# Side-chain replacements in a minibinder for an AbiEii/AbiGii toxin family protein

The target is a nucleotidyl transferase of the AbiEii/AbiGii toxin family from Holophagaceae, possibly a single domain of the full protein.

Target sequence: MLDARLVAHLSDRKASFCLIGGLGLAAWGVARYTADADLLTLDARVLEPAFWADWDEGLPRITKGDVDDPLGGVVRFPGPPRQDLILGRGAAARIALDTSERSEAFPCPVASPLGLILLKLEASSPQDAADILALLGNAGALGRPSLKDDVAAAVPRLTREAQAFWSKVSSL

Starting minibinder, 77 residues: SKKNIEFAKKIKEKYKKKVLGELEDDDKELKEKVEKLVEYYASLVEEEVKSNNFTEEEIAKKAKKAARKAKRMVYLQ

Predicted starting complex, target first:
Amino acid sequence: MLDARLVAHLSDRKASFCLIGGLGLAAWGVARYTADADLLTLDARVLEPAFWADWDEGLPRITKGDVDDPLGGVVRFPGPPRQDLILGRGAAARIALDTSERSEAFPCPVASPLGLILLKLEASSPQDAADILALLGNAGALGRPSLKDDVAAAVPRLTREAQAFWSKVSSL
Amino acid sequence: SKKNIEFAKKIKEKYKKKVLGELEDDDKELKEKVEKLVEYYASLVEEEVKSNNFTEEEIAKKAKKAARKAKRMVYLQ
């Protein structure tokens, strides 16, 4: 589950972030079991050891992406529960963070259904396809009838691989 | 071509082994997830090779990119 200390650490340093992954899906009625928490940020300070100098449990595991990687890096906190803080890249991450919403279920913003779908289009695995279809199938219950159209409008901003994946998934 | 598809399968094993070796030994769950993603992304490279006439250098670059993508995108699962 999400560690309130991590939320406080990011908030105190004015690092914008949002919940993604399995917990993000759960916030929108797409439940699958997960003990881990995944957070997204665009604040590159999270990859600097100095950002975590006051972290009680010692330095988390920082992995930096190189210039060609689809993510800027990952900060991994050992569990239980395991938490990953992901430095995103590109339009999908920007949209996910910019359209994040307050949640009654979690003490932090959650990526919007649009943002989650765009992130999953970039990851483009079979599990991501299943999650995308589940979110789209829940759009009516969420009061978001334009979700599929909003995704389609954003897809041209994504990588060519994500665009091809959308073509495949949307034809199902 | 059949030669190119066979090369793609061979070079996939090289880059799969490399990225798995870069992960911490005690993170078995992460290694399993990365391995599954490498196999999936590499299968997409094989499909692309079936319909295109790539050089071995181009195939190797695509395989390397697929394996690195798996190592990174696993965190979005």

The site combines strands (including target R61, V74, R76, D84 and I86), a loop carrying D66, D69, P70 and L71, and a stretch from E122 to D128. The binder meets it with its second and third helices and nearby loops.

All structures here are predictions, and every statement about binding is inferred from them without any measurement. Each mutant is built on the baseline, the best design so far, and compared with it.

## E to A at position 24

What happens when this binder loop loses an acidic side chain? Predicted binding is about the same. E24 rests against target R61, whereas alanine only grazes it, so the contact appears to contribute little. The starting design remains the baseline.

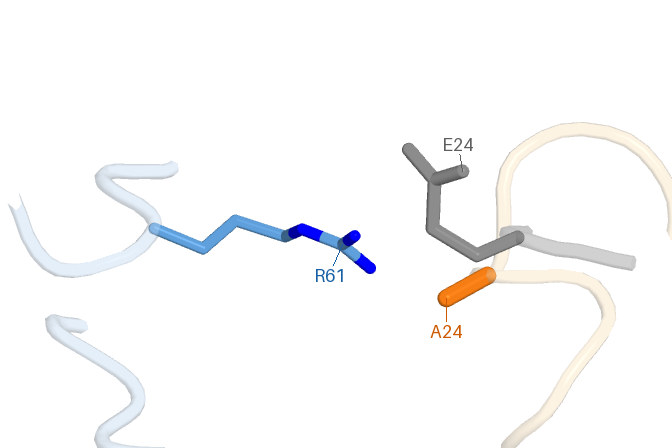
E to A at binder position 24 beside target R61, with the old side chain in gray, the new one in orange and target residues in blue. The close-ups each come from a single predicted structure, whose polar contacts are dashed; the text counts only contacts that most of the models share.

## L to N at position 37

How does a polar amide fare in place of leucine in the second helix? The replacement is computed to be unfavorable and is dropped. Both residues only brush target S125, but elsewhere binder L30 loses its contact with target R76, and binder L76 with target I86. Leucine may help hold the binder's helices in position, a job that suits the polar asparagine poorly.

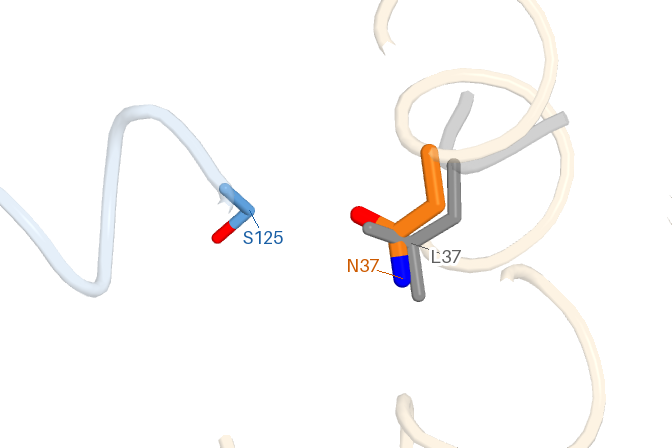
L to N at binder position 37, with target S125.

## Y to E at position 41

Can a carboxylate stand in for this tyrosine of the second helix? Predicted binding is much weaker, and the baseline keeps Y41. Tyrosine forms a hydrogen bond to the backbone of target A123, while the mutant cannot be placed on the target with confidence. Glutamate is shorter, lacks the ring and normally cannot donate a hydrogen bond, any of which could matter.

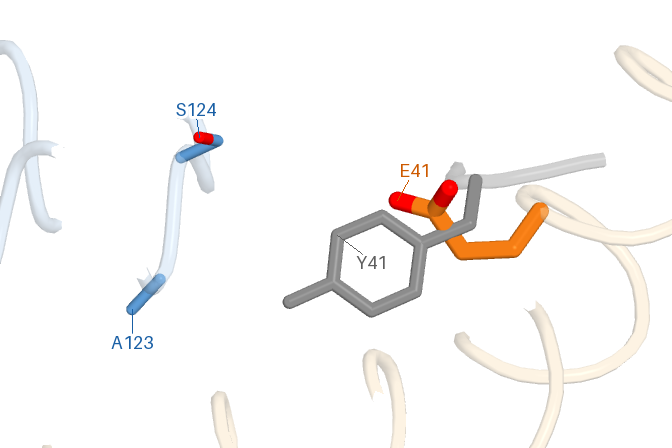
Y to E at binder position 41, with target A123 and S124.

## E to G at position 24

What if this loop position has no side chain at all? Predicted binding hardly changes, and the baseline stays. Glycine has no stable contact with target R61, while binder R72 picks up one with target L71. As with alanine, the glutamate's contact looks dispensable.

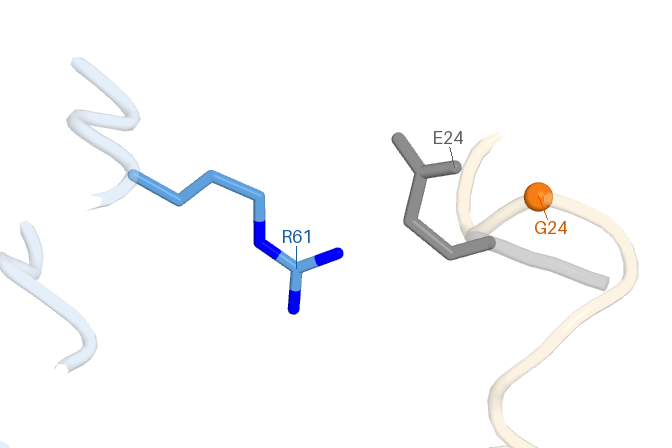
E to G at binder position 24, with target R61.

## L to K at position 76

Does a positive charge suit the end of the third helix? It is computed to be strongly unfavorable, so leucine stays. Binder L76 lies against the hydrophobic target residues L71 and I86, and with lysine no reliable bound arrangement emerges. The likely cost is taking a charged group out of water and into a nonpolar patch.

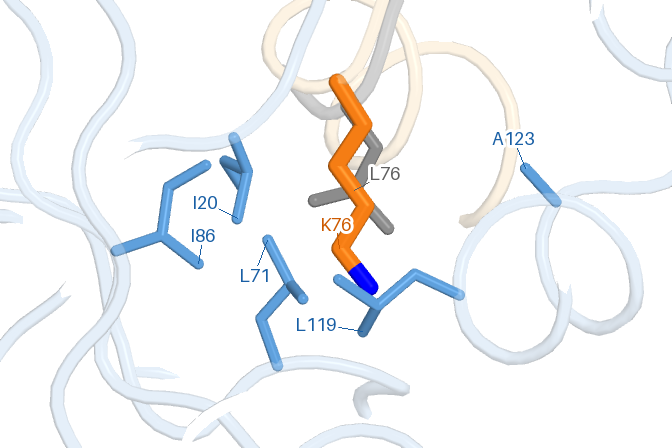
L to K at binder position 76, with target I20, L71, I86, L119 and A123.

## Q to Y at position 77

What does an aromatic ring do as the binder's C-terminal residue? Predicted binding is weaker, and the replacement is set aside. Glutamine forms hydrogen bonds with target S125 and D128, whereas tyrosine merely leans on S125.

Binder Y75 gains contact with target L71, but binder K69 loses its hydrogen bond to target S124, and binder L76 loses contact with target I86. The bulky ring seems to fit this polar spot less well than a flexible amide.

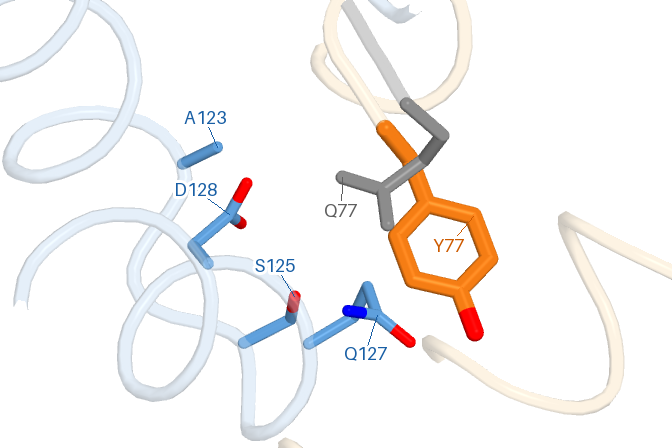
Q to Y at binder position 77, with target A123, S125, Q127 and D128.

## K to N at position 2

Does removing a charge at the start of the first helix matter? The replacement is computed to be neutral and is not kept. Neither residue makes lasting contact with the target, which fits the lack of effect.

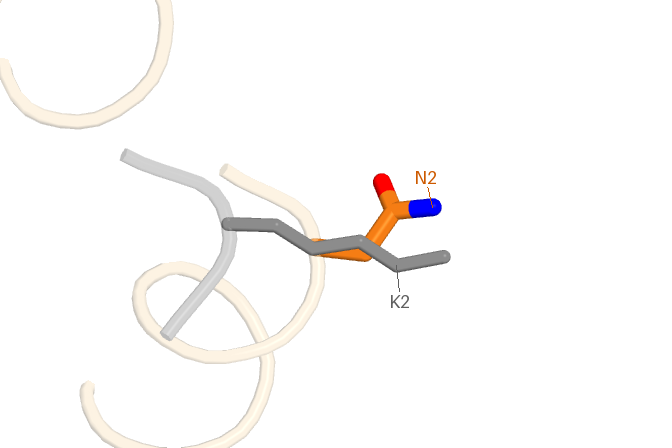
K to N at binder position 2, with no target residue near enough to draw.

## D to F at position 27

How does a ring compare with an acid in this binder loop? Phenylalanine is computed to be unfavorable, so D27 remains. Aspartate forms salt bridges with target R76 and R82, while phenylalanine lies against target R61 and R76. Aromatic rings can stack with arginine, but here that apparently does not repay the lost charge pairing.

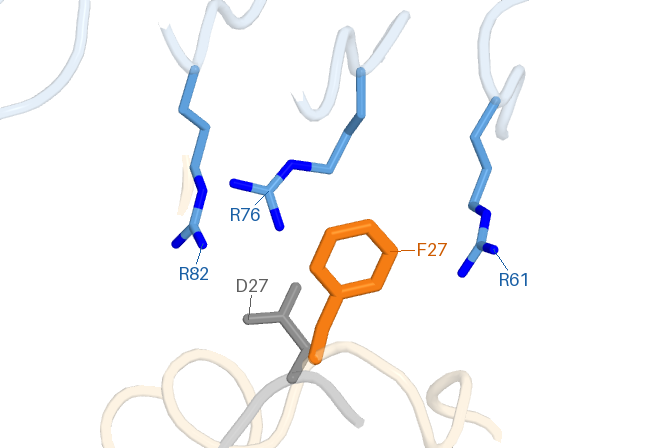
D to F at binder position 27, with target R61, R76 and R82.

## Y to V at position 41

Can a small hydrophobic residue take this tyrosine's place? Predicted binding is far weaker, and valine is discarded. It cannot reproduce the hydrogen bond to the backbone of target A123, and the prediction settles on no trustworthy complex.

Since both a charged and a nonpolar replacement fare badly, the loss of tyrosine itself is the probable cause. These mutants do not separate the value of its hydroxyl from that of its ring.

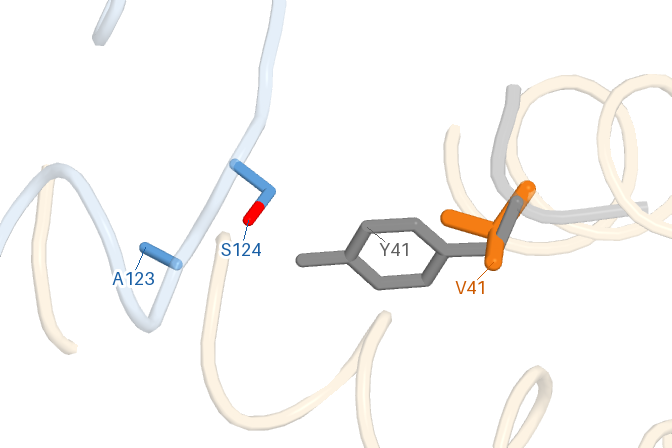
Y to V at binder position 41, with target A123 and S124.

## K to A at position 69

What follows from trimming this lysine in the third helix? Predicted binding is essentially unchanged, as is the baseline. The hydrogen bond to target S124 disappears, and alanine just skims target P70. Binder Q77 also loses its hydrogen bond to target D128. Neither bond seems essential, perhaps because water can satisfy the same groups.

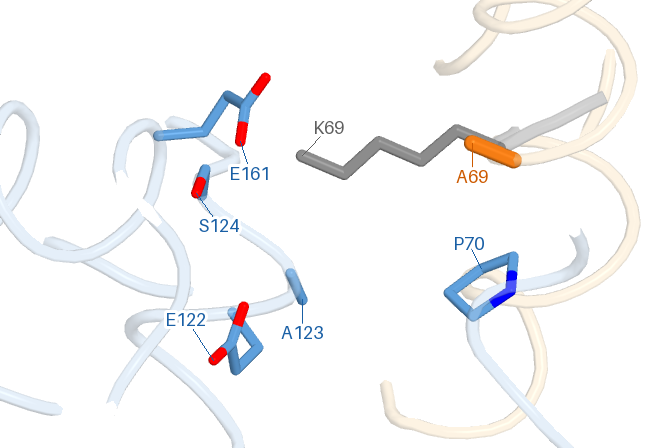
K to A at binder position 69, with target P70, E122, A123, S124 and E161.

## M to V at position 73

How does a shorter, branched side chain fare in the third helix? It is computed to make little difference and is not adopted. Methionine touches target P70, E122 and A123, while valine reaches only A123. Binder K69 now contacts target A123 and binder R72 contacts target L71, which may offset the loss.

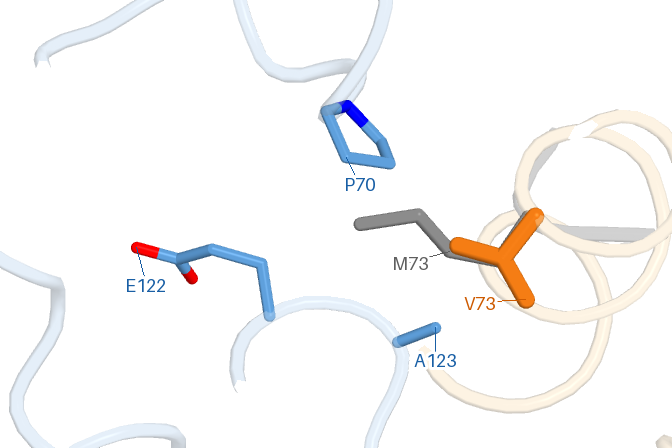
M to V at binder position 73, with target P70, E122 and A123.

## Y to F at position 75

What is the effect of removing this hydroxyl in the third helix? Predicted binding is stronger, and the mutant becomes the baseline. The ring still lies against target V74, R76 and D84, though no longer I86. Binder R72 gains contact with target L71, while binder L30, R68 and L76 lose their links to target R76, D69 and I86, respectively.

These contacts do not account for the gain. One possibility is that the hydroxyl, which has no evident hydrogen-bond partner on the target, is costly to bury.

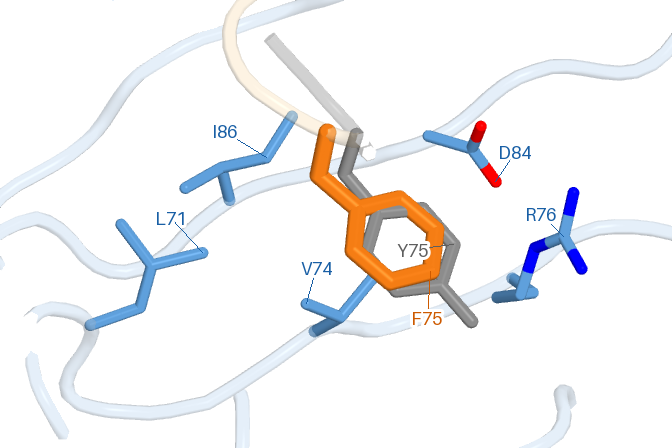
Y to F at binder position 75, with target L71, V74, R76, D84 and I86.

## K to E at position 18

Does reversing a charge in the first helix have an effect? Predicted binding stays level with the F75 baseline, which is retained. Neither lysine nor glutamate engages the target steadily, so the charge probably matters little here.

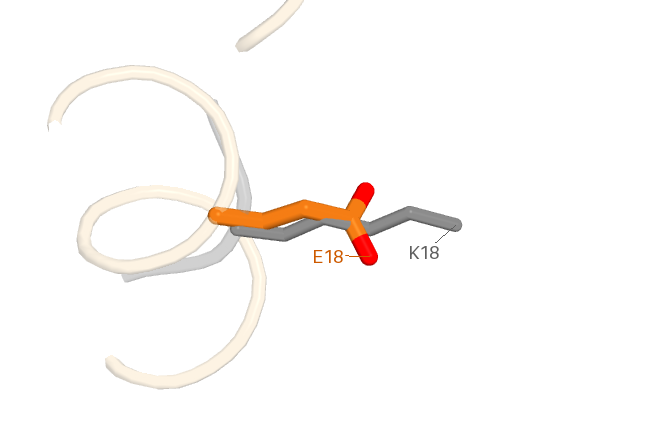
K to E at binder position 18, with no target residue near enough to draw.

## L to Y at position 30

What does a larger side chain do early in the second helix? The replacement is computed to be neither favorable nor unfavorable, and leucine stays. In the baseline, L30 only grazes target R76, whereas tyrosine rests against it. A closer contact does not necessarily bring a predicted gain.

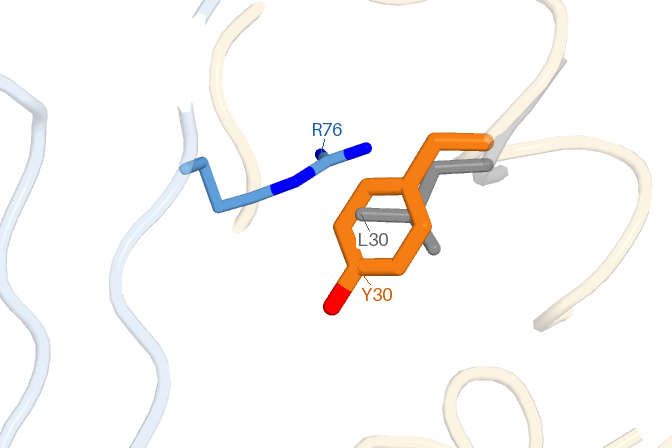
L to Y at binder position 30, with target R76.

## R to W at position 72

What happens when tryptophan displaces a salt-bridging arginine in the third helix? The replacement is computed to be strongly favorable and joins F75 in a new baseline. Arginine lies along target D69, P70 and L71 and pairs with the charge of D69. Tryptophan keeps those neighbors, forms a hydrogen bond with D69, and also reaches target T63, K64, G65, G73 and V74. Binder R68 regains its salt bridge to target D69.

Glycines leave backbone accessible to a flat ring, so the indole plausibly fills a recess that arginine covers only partly, while its NH offers a polar partner to D69.

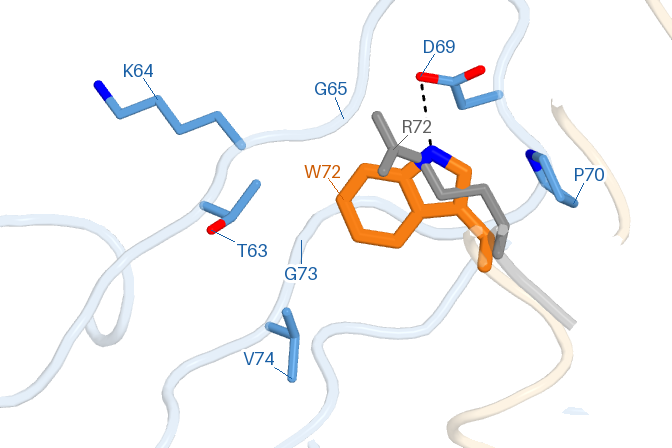
R to W at binder position 72, with target T63, K64, G65, D69, P70, G73 and V74.

## L to F at position 37

How does a larger hydrophobic residue fare at this position in the second helix? Predicted binding is comparable to that of the baseline, which keeps leucine. Phenylalanine sits against target S125, which leucine only brushes. Together with the asparagine mutant, this suggests that nonpolar character matters more here than contact with S125.

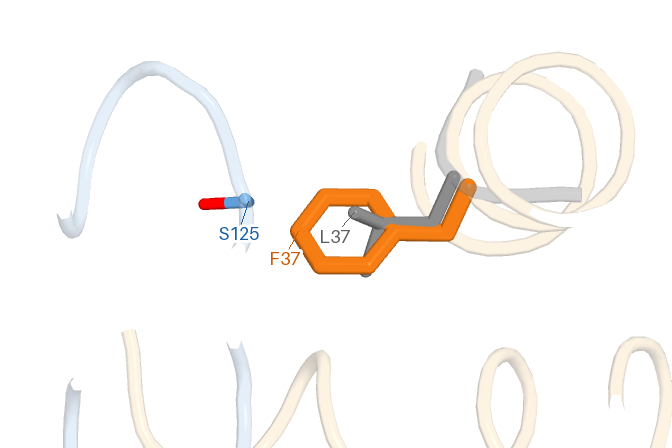
L to F at binder position 37, with target S125.

## The resulting design

The best design overall carries Y to F at position 75 and R to W at position 72. Its predicted binding is much stronger than that of the starting design, and its interface is modelled with confidence.

Final sequence: SKKNIEFAKKIKEKYKKKVLGELEDDDKELKEKVEKLVEYYASLVEEEVKSNNFTEEEIAKKAKKAARKAKWMVFLQ

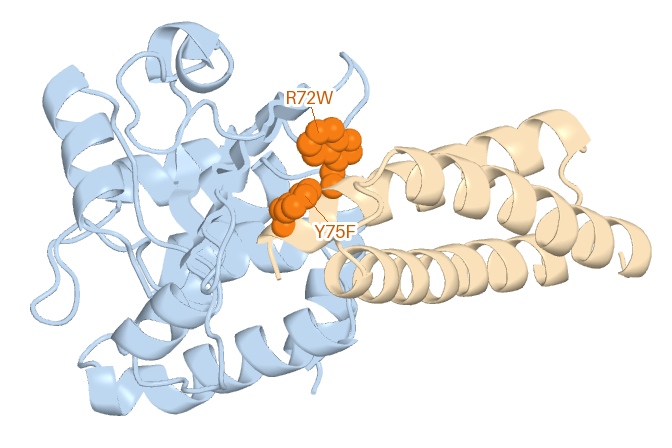
The whole final complex, with the target in pale blue, the binder in pale orange and the side chains that differ from the start as orange spheres.

## What this target wants from a binder

The predictions favor a nonpolar core on the binder's third helix. This means tryptophan at position 72 against the target's T63 to V74 region, phenylalanine at 75 against target V74, R76, D84 and I86, and leucine at 76 beside target L71.

Around that core, they favor tyrosine at binder position 41 for the backbone of target A123, aspartate at 27 for target R76 and R82, glutamine at 77 for target S125, and a hydrophobic residue at 37. Binder Y40, K65 and R68 also contact the target, but their importance is untested. Binder positions 2, 18, 24, 30, 69 and 73 tolerate the replacements tried, with no predicted gain.

The predictions argue most strongly against lysine at binder position 76 and glutamate or valine at 41. They also disfavor asparagine at 37, phenylalanine at 27 and tyrosine at 77, where a ring displaces the polar contacts of glutamine.